Substitutions in a minibinder against a SnoaL-like protein

The target was a SnoaL-like protein from an unclassified Microbacterium, or possibly one domain of it.

Target sequence: MSESLSRDAGHAILRLEYELLVRDFLDLLDEGCWRELRAFLHDDVAFVTSPHRRVEGRERVVSAVAEIREAFEVFRVRIVDIGFGSGSVFAQLGLSLGRSGDQRVEVLSFARFRMRDMQIVEWTQTYA

Starting minibinder: MSKKKKKIKKKKGKKKPKIILLLEVLEVVLEIFRARASDDDDDDIDDALDVLEIIIDILIAALR

Predicted complex (target, then binder):
């Protein structure tokens, strides 16, 4: 009884910690804080946007994401919903994109984060 | 009576098509790609193509 309850409490705390970590990561992504964002990524991180497209490695992922944001003068990331399931963190994101003027385009997207050693080791991103 | 003139100017000034934003983004992407292609590093070109393909996916989603 006590070992099972202790193990369940440990898993619940870990799930909460993973969700909070991903929230912090997404806030840094929204702000473009690339230096701090590196700490959340495992050395072996993979950024996956399709079955055939992966960017691998912490520095290459940060560089790719920074270049994607640079292509838009405005690129804001908003968490619509976030949760934990099947050992991963899932997030529904609202993206607000702009280049010139006041016009903004809204894009719905979803992300899945697999964690290892309190760092993101796989980041799957889709755009709807 | 000239109310039609006012409505035409107001209607014309309100619409900026999404396609203009998307074309402007594509121009930036092409500049980034060209700058990295001049580096003579095949890995830089592959990375630039990955970024380009992702930006295109975002743009397609934005058009829906």
């Amino acid at each position: 009884m006590s070992e099972s309850l202790s193990r369940d409490a440990g898993h619940a705390i870990l799930r909460l910690e993973y969700e909070l970590l991903v929230r912090d990561f997404l806030d840094l992504l929204d702000e473009g804080c690339w230096r701090e964002l590196r700490a959340f990524l495992h050395d072996d991180v993979a950024f996956v946007t399709s079955p055939h497209r992966r960017v691998e490695g912490r520095e290459r992922v940060v560089s790719a994401v920074a270049e994607i944001r640079e292509a838009f003068e405005v690129f804001r990331v908003r968490i619509v919903d976030i949760g934990f399931g099947s050992g991963s963190v899932f997030a529904q994101l609202g993206l607000s994109l702009g280049r010139s003027g006041d016009q903004r385009v809204e894009v719905l997207s979803f992300a899945r984060f697999r964690m290892r050693d309190m760092q993101i080791v796989e980041w799957t991103q889709t755009y709807a | 009576m000239s109310k039609k003139k006012k409505k035409i100017k107001k209607k014309k000034g309100k619409k900026k098509p999404k396609i203009i934003l998307l074309l402007e983004v594509l121009e930036v992407v092409l500049e980034i790609f060209r700058a990295r292609a001049s580096d003579d590093d095949d890995d830089d070109i592959d990375d630039a193509l990955d970024v380009l393909e992702i930006i295109i996916d975002i743009l397609i989603a934005a058009l829906r």

All structures and binding effects described here were predicted by computer, and none was measured in a laboratory.

The first trial, D47E/A61I, ranked worse than the starting design. Both positions lay in the binder's second helix, where Asp47 had formed a salt bridge with target Arg60 and Ala61 had rested against target Tyr127. The variant could not be placed reliably on the target. Glutamate keeps the charge but reaches farther, and isoleucine needs more room than alanine, so either may have spoiled the fit. The starting design remained the parent, the design on which the next substitutions were made.

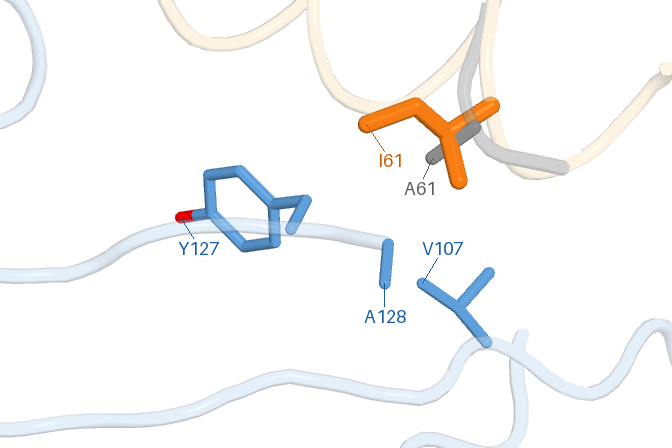
A61I beside target Val107, Tyr127 and Ala128, with the old side chain in gray, the new one in orange and target residues in blue. Dashes in these pictures mark polar contacts in a single prediction; the description keeps to bonds found in a majority of the models.

D47L/I54L also gave a poorer predicted binder, again with an uncertain binding position. Leucine at 47 could not supply the charge that had paired with target Arg60. The binder's Ile54 had nestled among target Thr49, Arg53, Ile68 and Tyr127, and leucine, though equally large, branches farther from the backbone. Lost charge or altered shape could have been responsible.

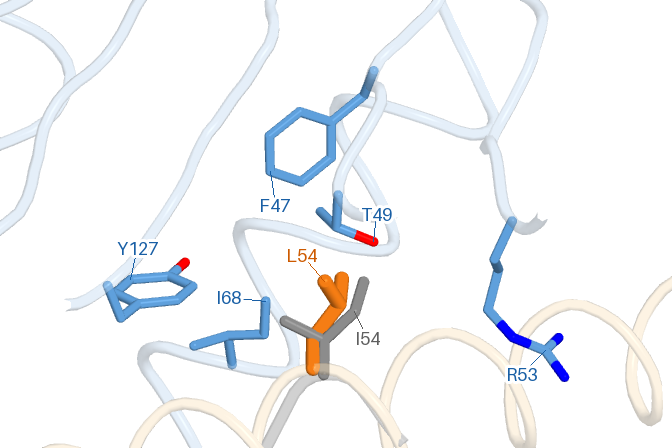
I54L among target Phe47, Thr49, Arg53, Ile68 and Tyr127.

With E53M/I58V, the ranking was essentially unchanged. Methionine at binder position 53 still lay against target Arg53, without the salt bridge that glutamate had made. Farther along the second helix, Ile58 had touched target Phe75 and Tyr127, while the smaller valine touched Phe72 and Tyr127. In the first helix, binder Glu27 picked up a salt bridge to target Arg53, perhaps compensating, although other contacts loosened. The parent was kept.

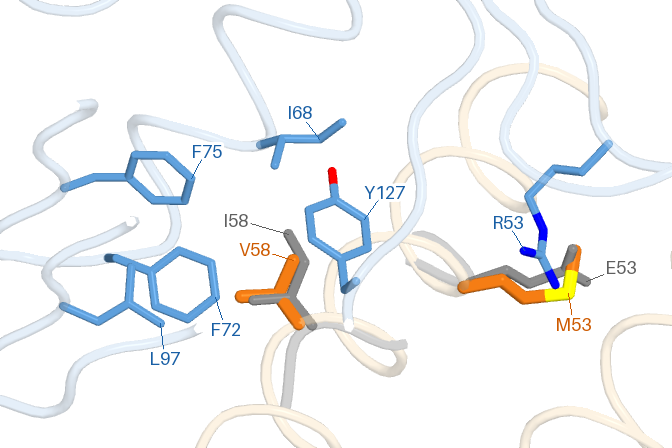
I58V and E53M with target Arg53, Ile68, Phe72, Phe75, Leu97 and Tyr127.

Predicted affinity fell with E24N/D47M/L59Q. In the parent's first helix, Glu24 had leaned on target Arg99 and hydrogen-bonded to Ser100. The other substitutions removed the charge facing target Arg60 and put a polar amide where binder Leu59 had met target Phe72. No dependable complex emerged, so the causes could not be separated, though every replacement of Asp47 had now accompanied a decline.

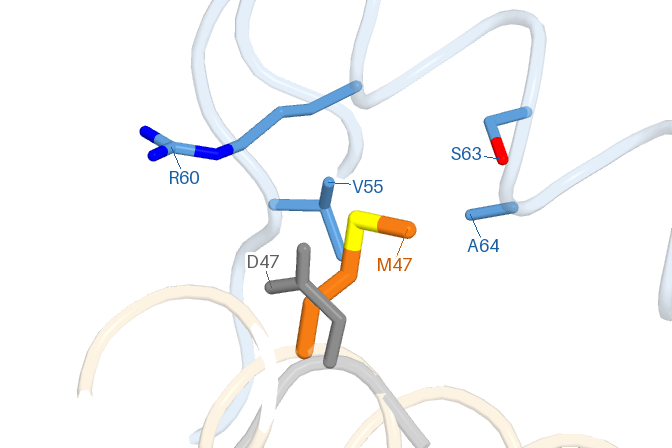
D47M near target Val55, Arg60, Ser63 and Ala64.

D50Q/E53Q ranked about level with the parent and was not kept. Asp50, in the binder's second helix, had only grazed target Arg53, Arg54 and Val55, whereas glutamine hydrogen-bonded to the backbone of Arg54. The binder's Gln53 stayed against target Arg53, with a hydrogen bond replacing the salt bridge. That charge pair again appeared dispensable.

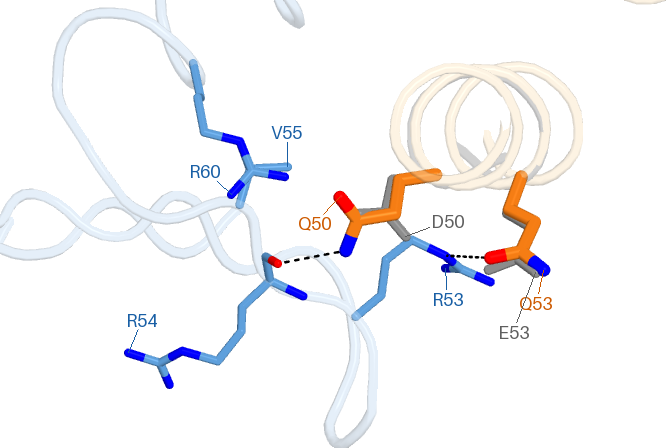
D50Q and E53Q alongside target Arg53, Arg54, Val55 and Arg60.

The next trial, P17F/D50F, ranked better. Pro17 in the binder's first helix had scarcely reached target Gln103, but phenylalanine spread across Gly98, Gln103, Arg104 and Val105. At binder position 50, the other new ring settled against target Phe47, Arg53, Arg54, Val55 and Ala64. Aromatic rings can cover both hydrophobic residues and the carbon stems of arginines, which probably suited these underused surfaces. Either substitution could have driven the gain, and both passed into the new parent.

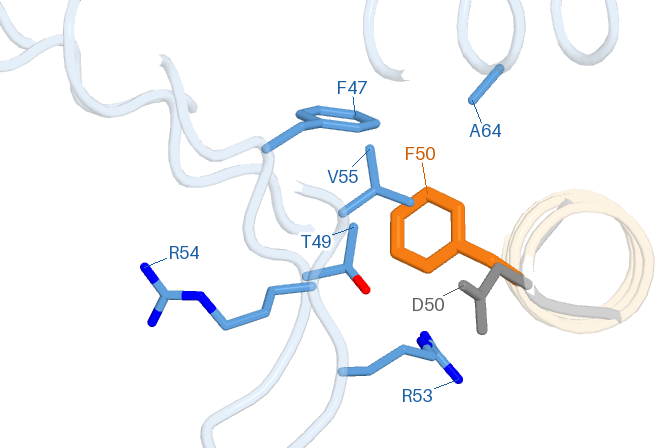
D50F with target Phe47, Thr49, Arg53, Arg54, Val55 and Ala64.

K18E/L21R left predicted affinity about where it was. In the first helix, Lys18 had touched target Val105 and Leu21 had touched target Gly98. Neither replacement held a lasting contact, and binder Phe17 came away from target Gln103, Arg104 and Val105. New salt bridges, from binder Glu27 to target Arg53 and binder Asp46 to target Arg60, may have offset those losses. The parent stayed.

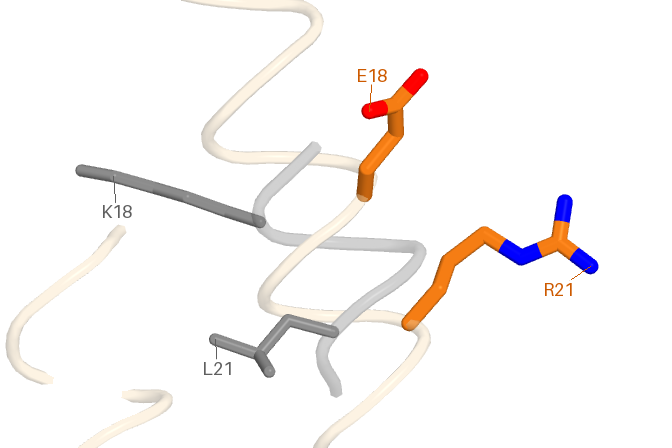
L21R and K18E, with the old binder overlaid on the new pose and no target residue near enough to draw.

I54Y/A61T/A62W ranked far worse, and the prediction offered no trustworthy arrangement of the two proteins. All three substitutions enlarged side chains in the second helix. Tyrosine had to fit where Ile54 already met target Thr49, Arg53, Ile68 and Tyr127. Binder Ala61 had lightly brushed target Val107, Tyr127 and Ala128, and Ala62 had just reached target Leu97, Val105 and Val107. Crowding was a plausible cause, particularly from the two large rings.

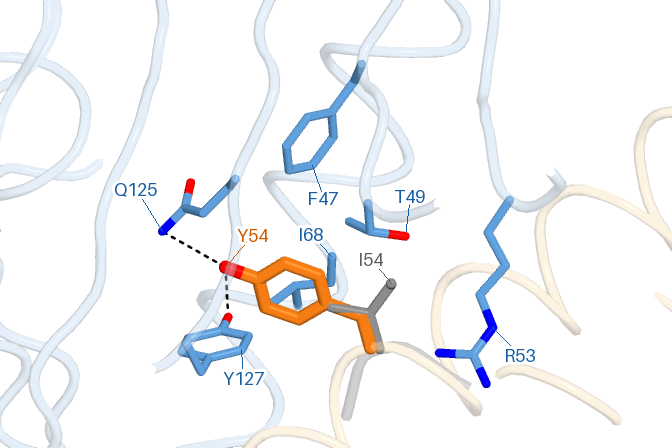
I54Y amid target Phe47, Thr49, Arg53, Ile68, Gln125 and Tyr127.

I32K, a lone substitution in the first helix, raised predicted affinity. Ile32 had made only glancing contact with target Glu67, and lysine found no stable partner. Nearby, binder Val25 took over from Val28 against target Ala71. These contacts did not explain the gain, though a positive charge might suit the neighborhood of target Glu67 and Glu70 better than an exposed hydrophobic group. Lys32 was carried forward.

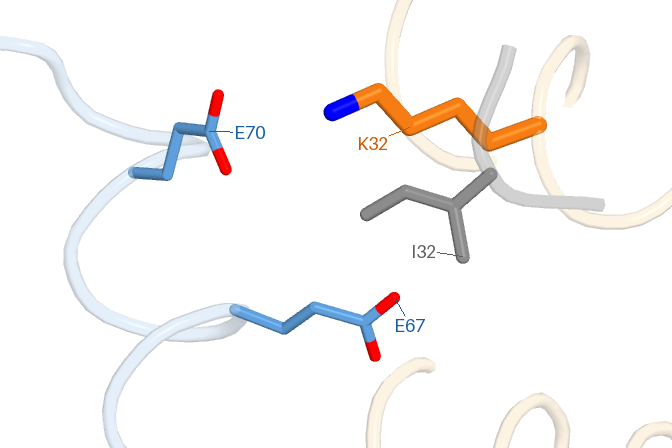
I32K near target Glu67 and Glu70.

A much poorer predicted binder came from K32Y/I58Y, whose position on the target was unresolved. It gave up the newly acquired lysine and placed tyrosine where binder Ile58 had fitted against target Phe72, Phe75 and Tyr127. Since valine had been tolerated at 58, this aromatic pocket may accept a compact hydrophobic side chain but lack space for another ring. The change at 32 could also have contributed.

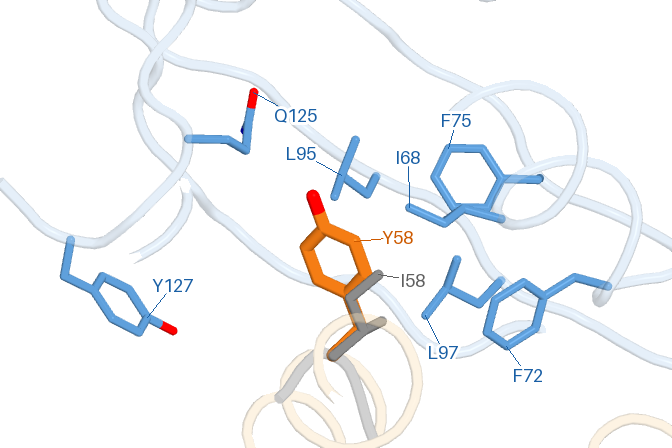
I58Y with target Ile68, Phe72, Phe75, Leu95, Leu97, Gln125 and Tyr127.

D43E/I54T ranked higher and became the parent. Asp43 in the second helix had had no consistent partner, while the longer glutamate lay along target Arg60 and formed a salt bridge with it. Threonine at binder position 54 preserved isoleucine's contacts with target Thr49, Ile68 and Tyr127 and added a hydrogen bond to Thr49. It branches next to the backbone, as isoleucine does and leucine and tyrosine do not, which may suit this partly polar site. Neither substitution was tested alone.

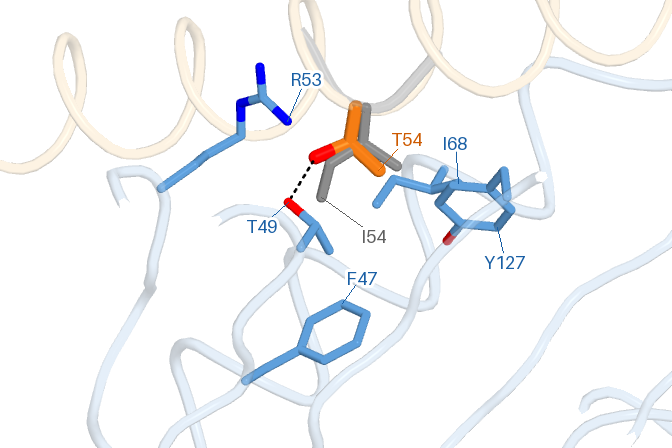
I54T among target Phe47, Thr49, Arg53, Ile68 and Tyr127.

Predicted affinity dropped with E24D/V25Q. The parent's Glu24 had lain against target Arg99 in a salt bridge, and its Val25 had touched target Ala71, Phe72 and Arg99. Neither new residue stayed in contact, and binder Phe17 lost its hold on target Gln103, Arg104 and Val105. Aspartate, like the earlier asparagine, may have been too short, while glutamine seemed an awkward match for a largely hydrophobic patch.

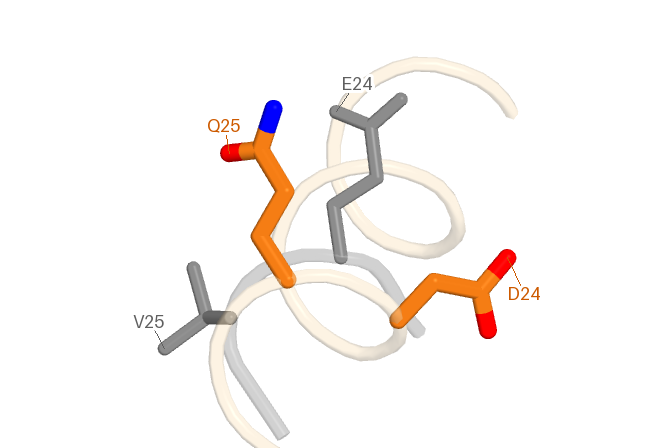
V25Q and E24D, with the old binder superimposed on the new pose and no target residue within drawing range.

K14F/E27G/A62I was a better predicted binder. In the first helix, Phe14 traded lysine's hydrogen bond to the backbone of target Arg104 for contact with Val105, while position 27 had no steady partner before or after. In the second helix, Ile62 reached target Leu97 and Val105, which alanine had only skimmed. Binder Phe17 and Ile20 also gained contact with target Arg99, and Leu21 shifted from target Val105 to Leu97. Fuller hydrophobic coverage probably helped, with isoleucine perhaps fitting where tryptophan had been too bulky. All three substitutions were kept, their individual shares unknown.

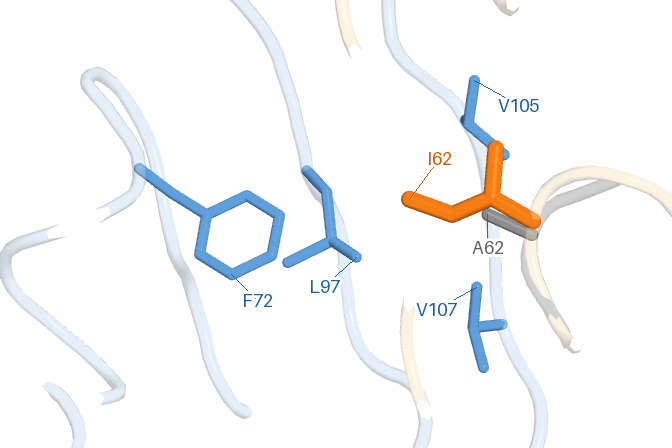
A62I beside target Phe72, Leu97, Val105 and Val107.

I20K/D44A made little difference to the ranking, and the parent was retained. Lysine in the first helix lost the contact Ile20 had made with target Arg99, while position 44 in the second helix remained unengaged. Binder Phe17 also left target Arg99, and Leu21 left target Leu97. However, binder Glu24 no longer sat close to the like-charged target Glu73, which may have balanced the lost packing.

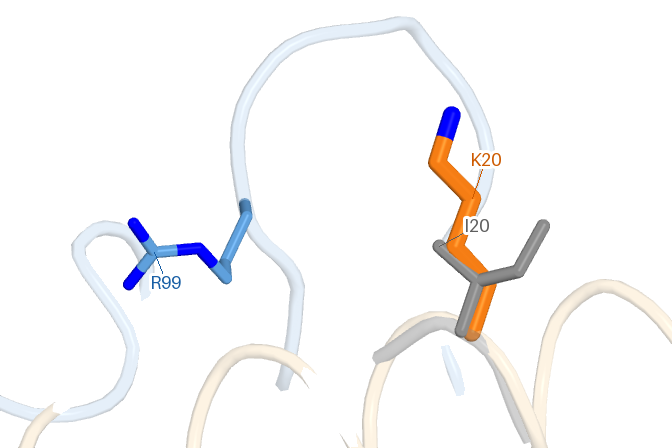
I20K and target Arg99.

S2N/E53L ranked lower. Position 2, in a loop at the binder's beginning, had no regular target contact with either side chain. Binder Leu53 stayed against target Arg53 without a salt bridge, but methionine and glutamine had given up that bridge at no evident cost. The decline may instead have reflected a wider rearrangement: new polar contacts formed elsewhere, while binder Phe14 lost target Val105 and Phe17 lost target Arg99 and Gln103.

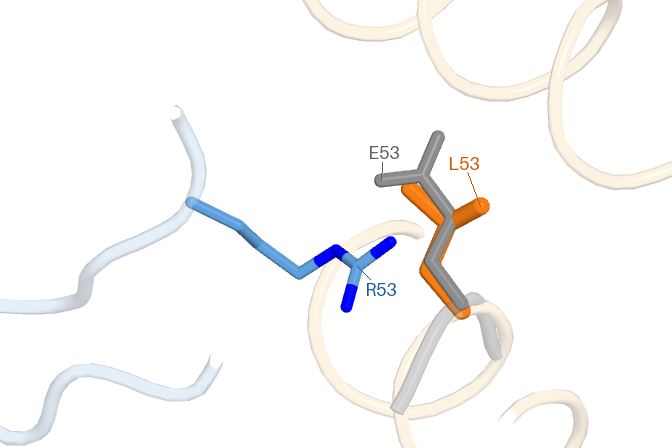
E53L next to target Arg53.

R36Y/E53L/I55L likewise ranked worse than the parent. Arg36 in the first helix had formed a salt bridge with target Glu67, and tyrosine made no lasting contact in its place. Binder Leu55 touched target Ala71 and Phe72 as well as Ile68, which Ile55 had already reached. Binder Leu53 again lacked the bridge to target Arg53, and the same contacts of Phe14 and Phe17 disappeared. That repetition cast suspicion on E53L, without isolating it.

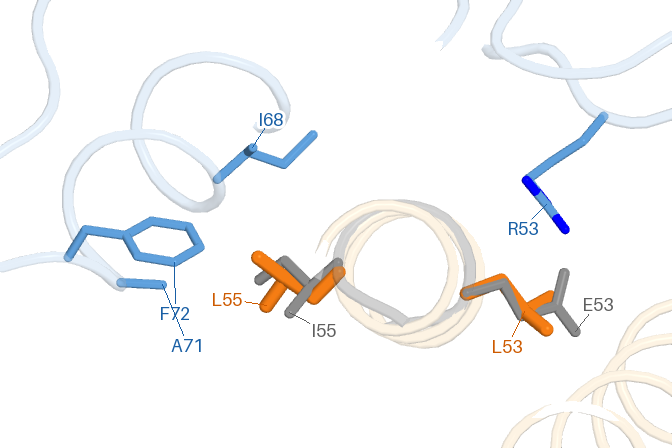
I55L and E53L with target Arg53, Ile68, Ala71 and Phe72.

The best design overall carried K14F/P17F/E27G/I32K/D43E/D50F/I54T/A62I. It ranked far better than the starting design, and its interface was predicted with confidence.

Final minibinder: MSKKKKKIKKKKGFKKFKIILLLEVLGVVLEKFRARASDDDDEDIDDALFVLETIIDILIAILR

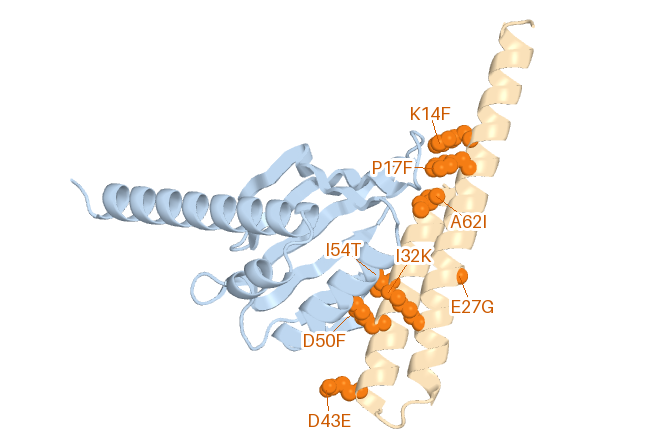
The whole final complex, with the target in pale blue, the binder in pale orange and side chains that differ from the start as orange spheres.

Against this target, the predictions favor hydrophobic coverage from both binder helices. Phenylalanines at 14 and 17, with Leu21 and Ile62, covered the target's surface around Leu97, Arg99 and Val105, and Phe50 covered the patch around target Phe47 and Val55. Compact aliphatic side chains at binder positions 25, 51, 55, 58 and 59 lined the region of target Ile68, Ala71 and Phe72. Beside target Tyr127, the favored binder residues were small: alanine at 61 and threonine at 54, the latter hydrogen-bonding to target Thr49.

Around that core, the predictions favor complementary charges: binder Glu43 and Asp47 for target Arg60, Glu24 for target Arg99, Arg36 for target Glu67, and Glu53 and Asp57 for target Arg53. Binder position 53 also tolerated methionine or glutamine, and lysine was preferred to isoleucine at 32. The changes to avoid, each seen only alongside other substitutions, were large rings at binder positions 54, 58 and 62, leucine at 53 or 54, larger residues at 61, a shorter side chain at 24, glutamine at 25 or 59, and replacement of Arg36 or Asp47.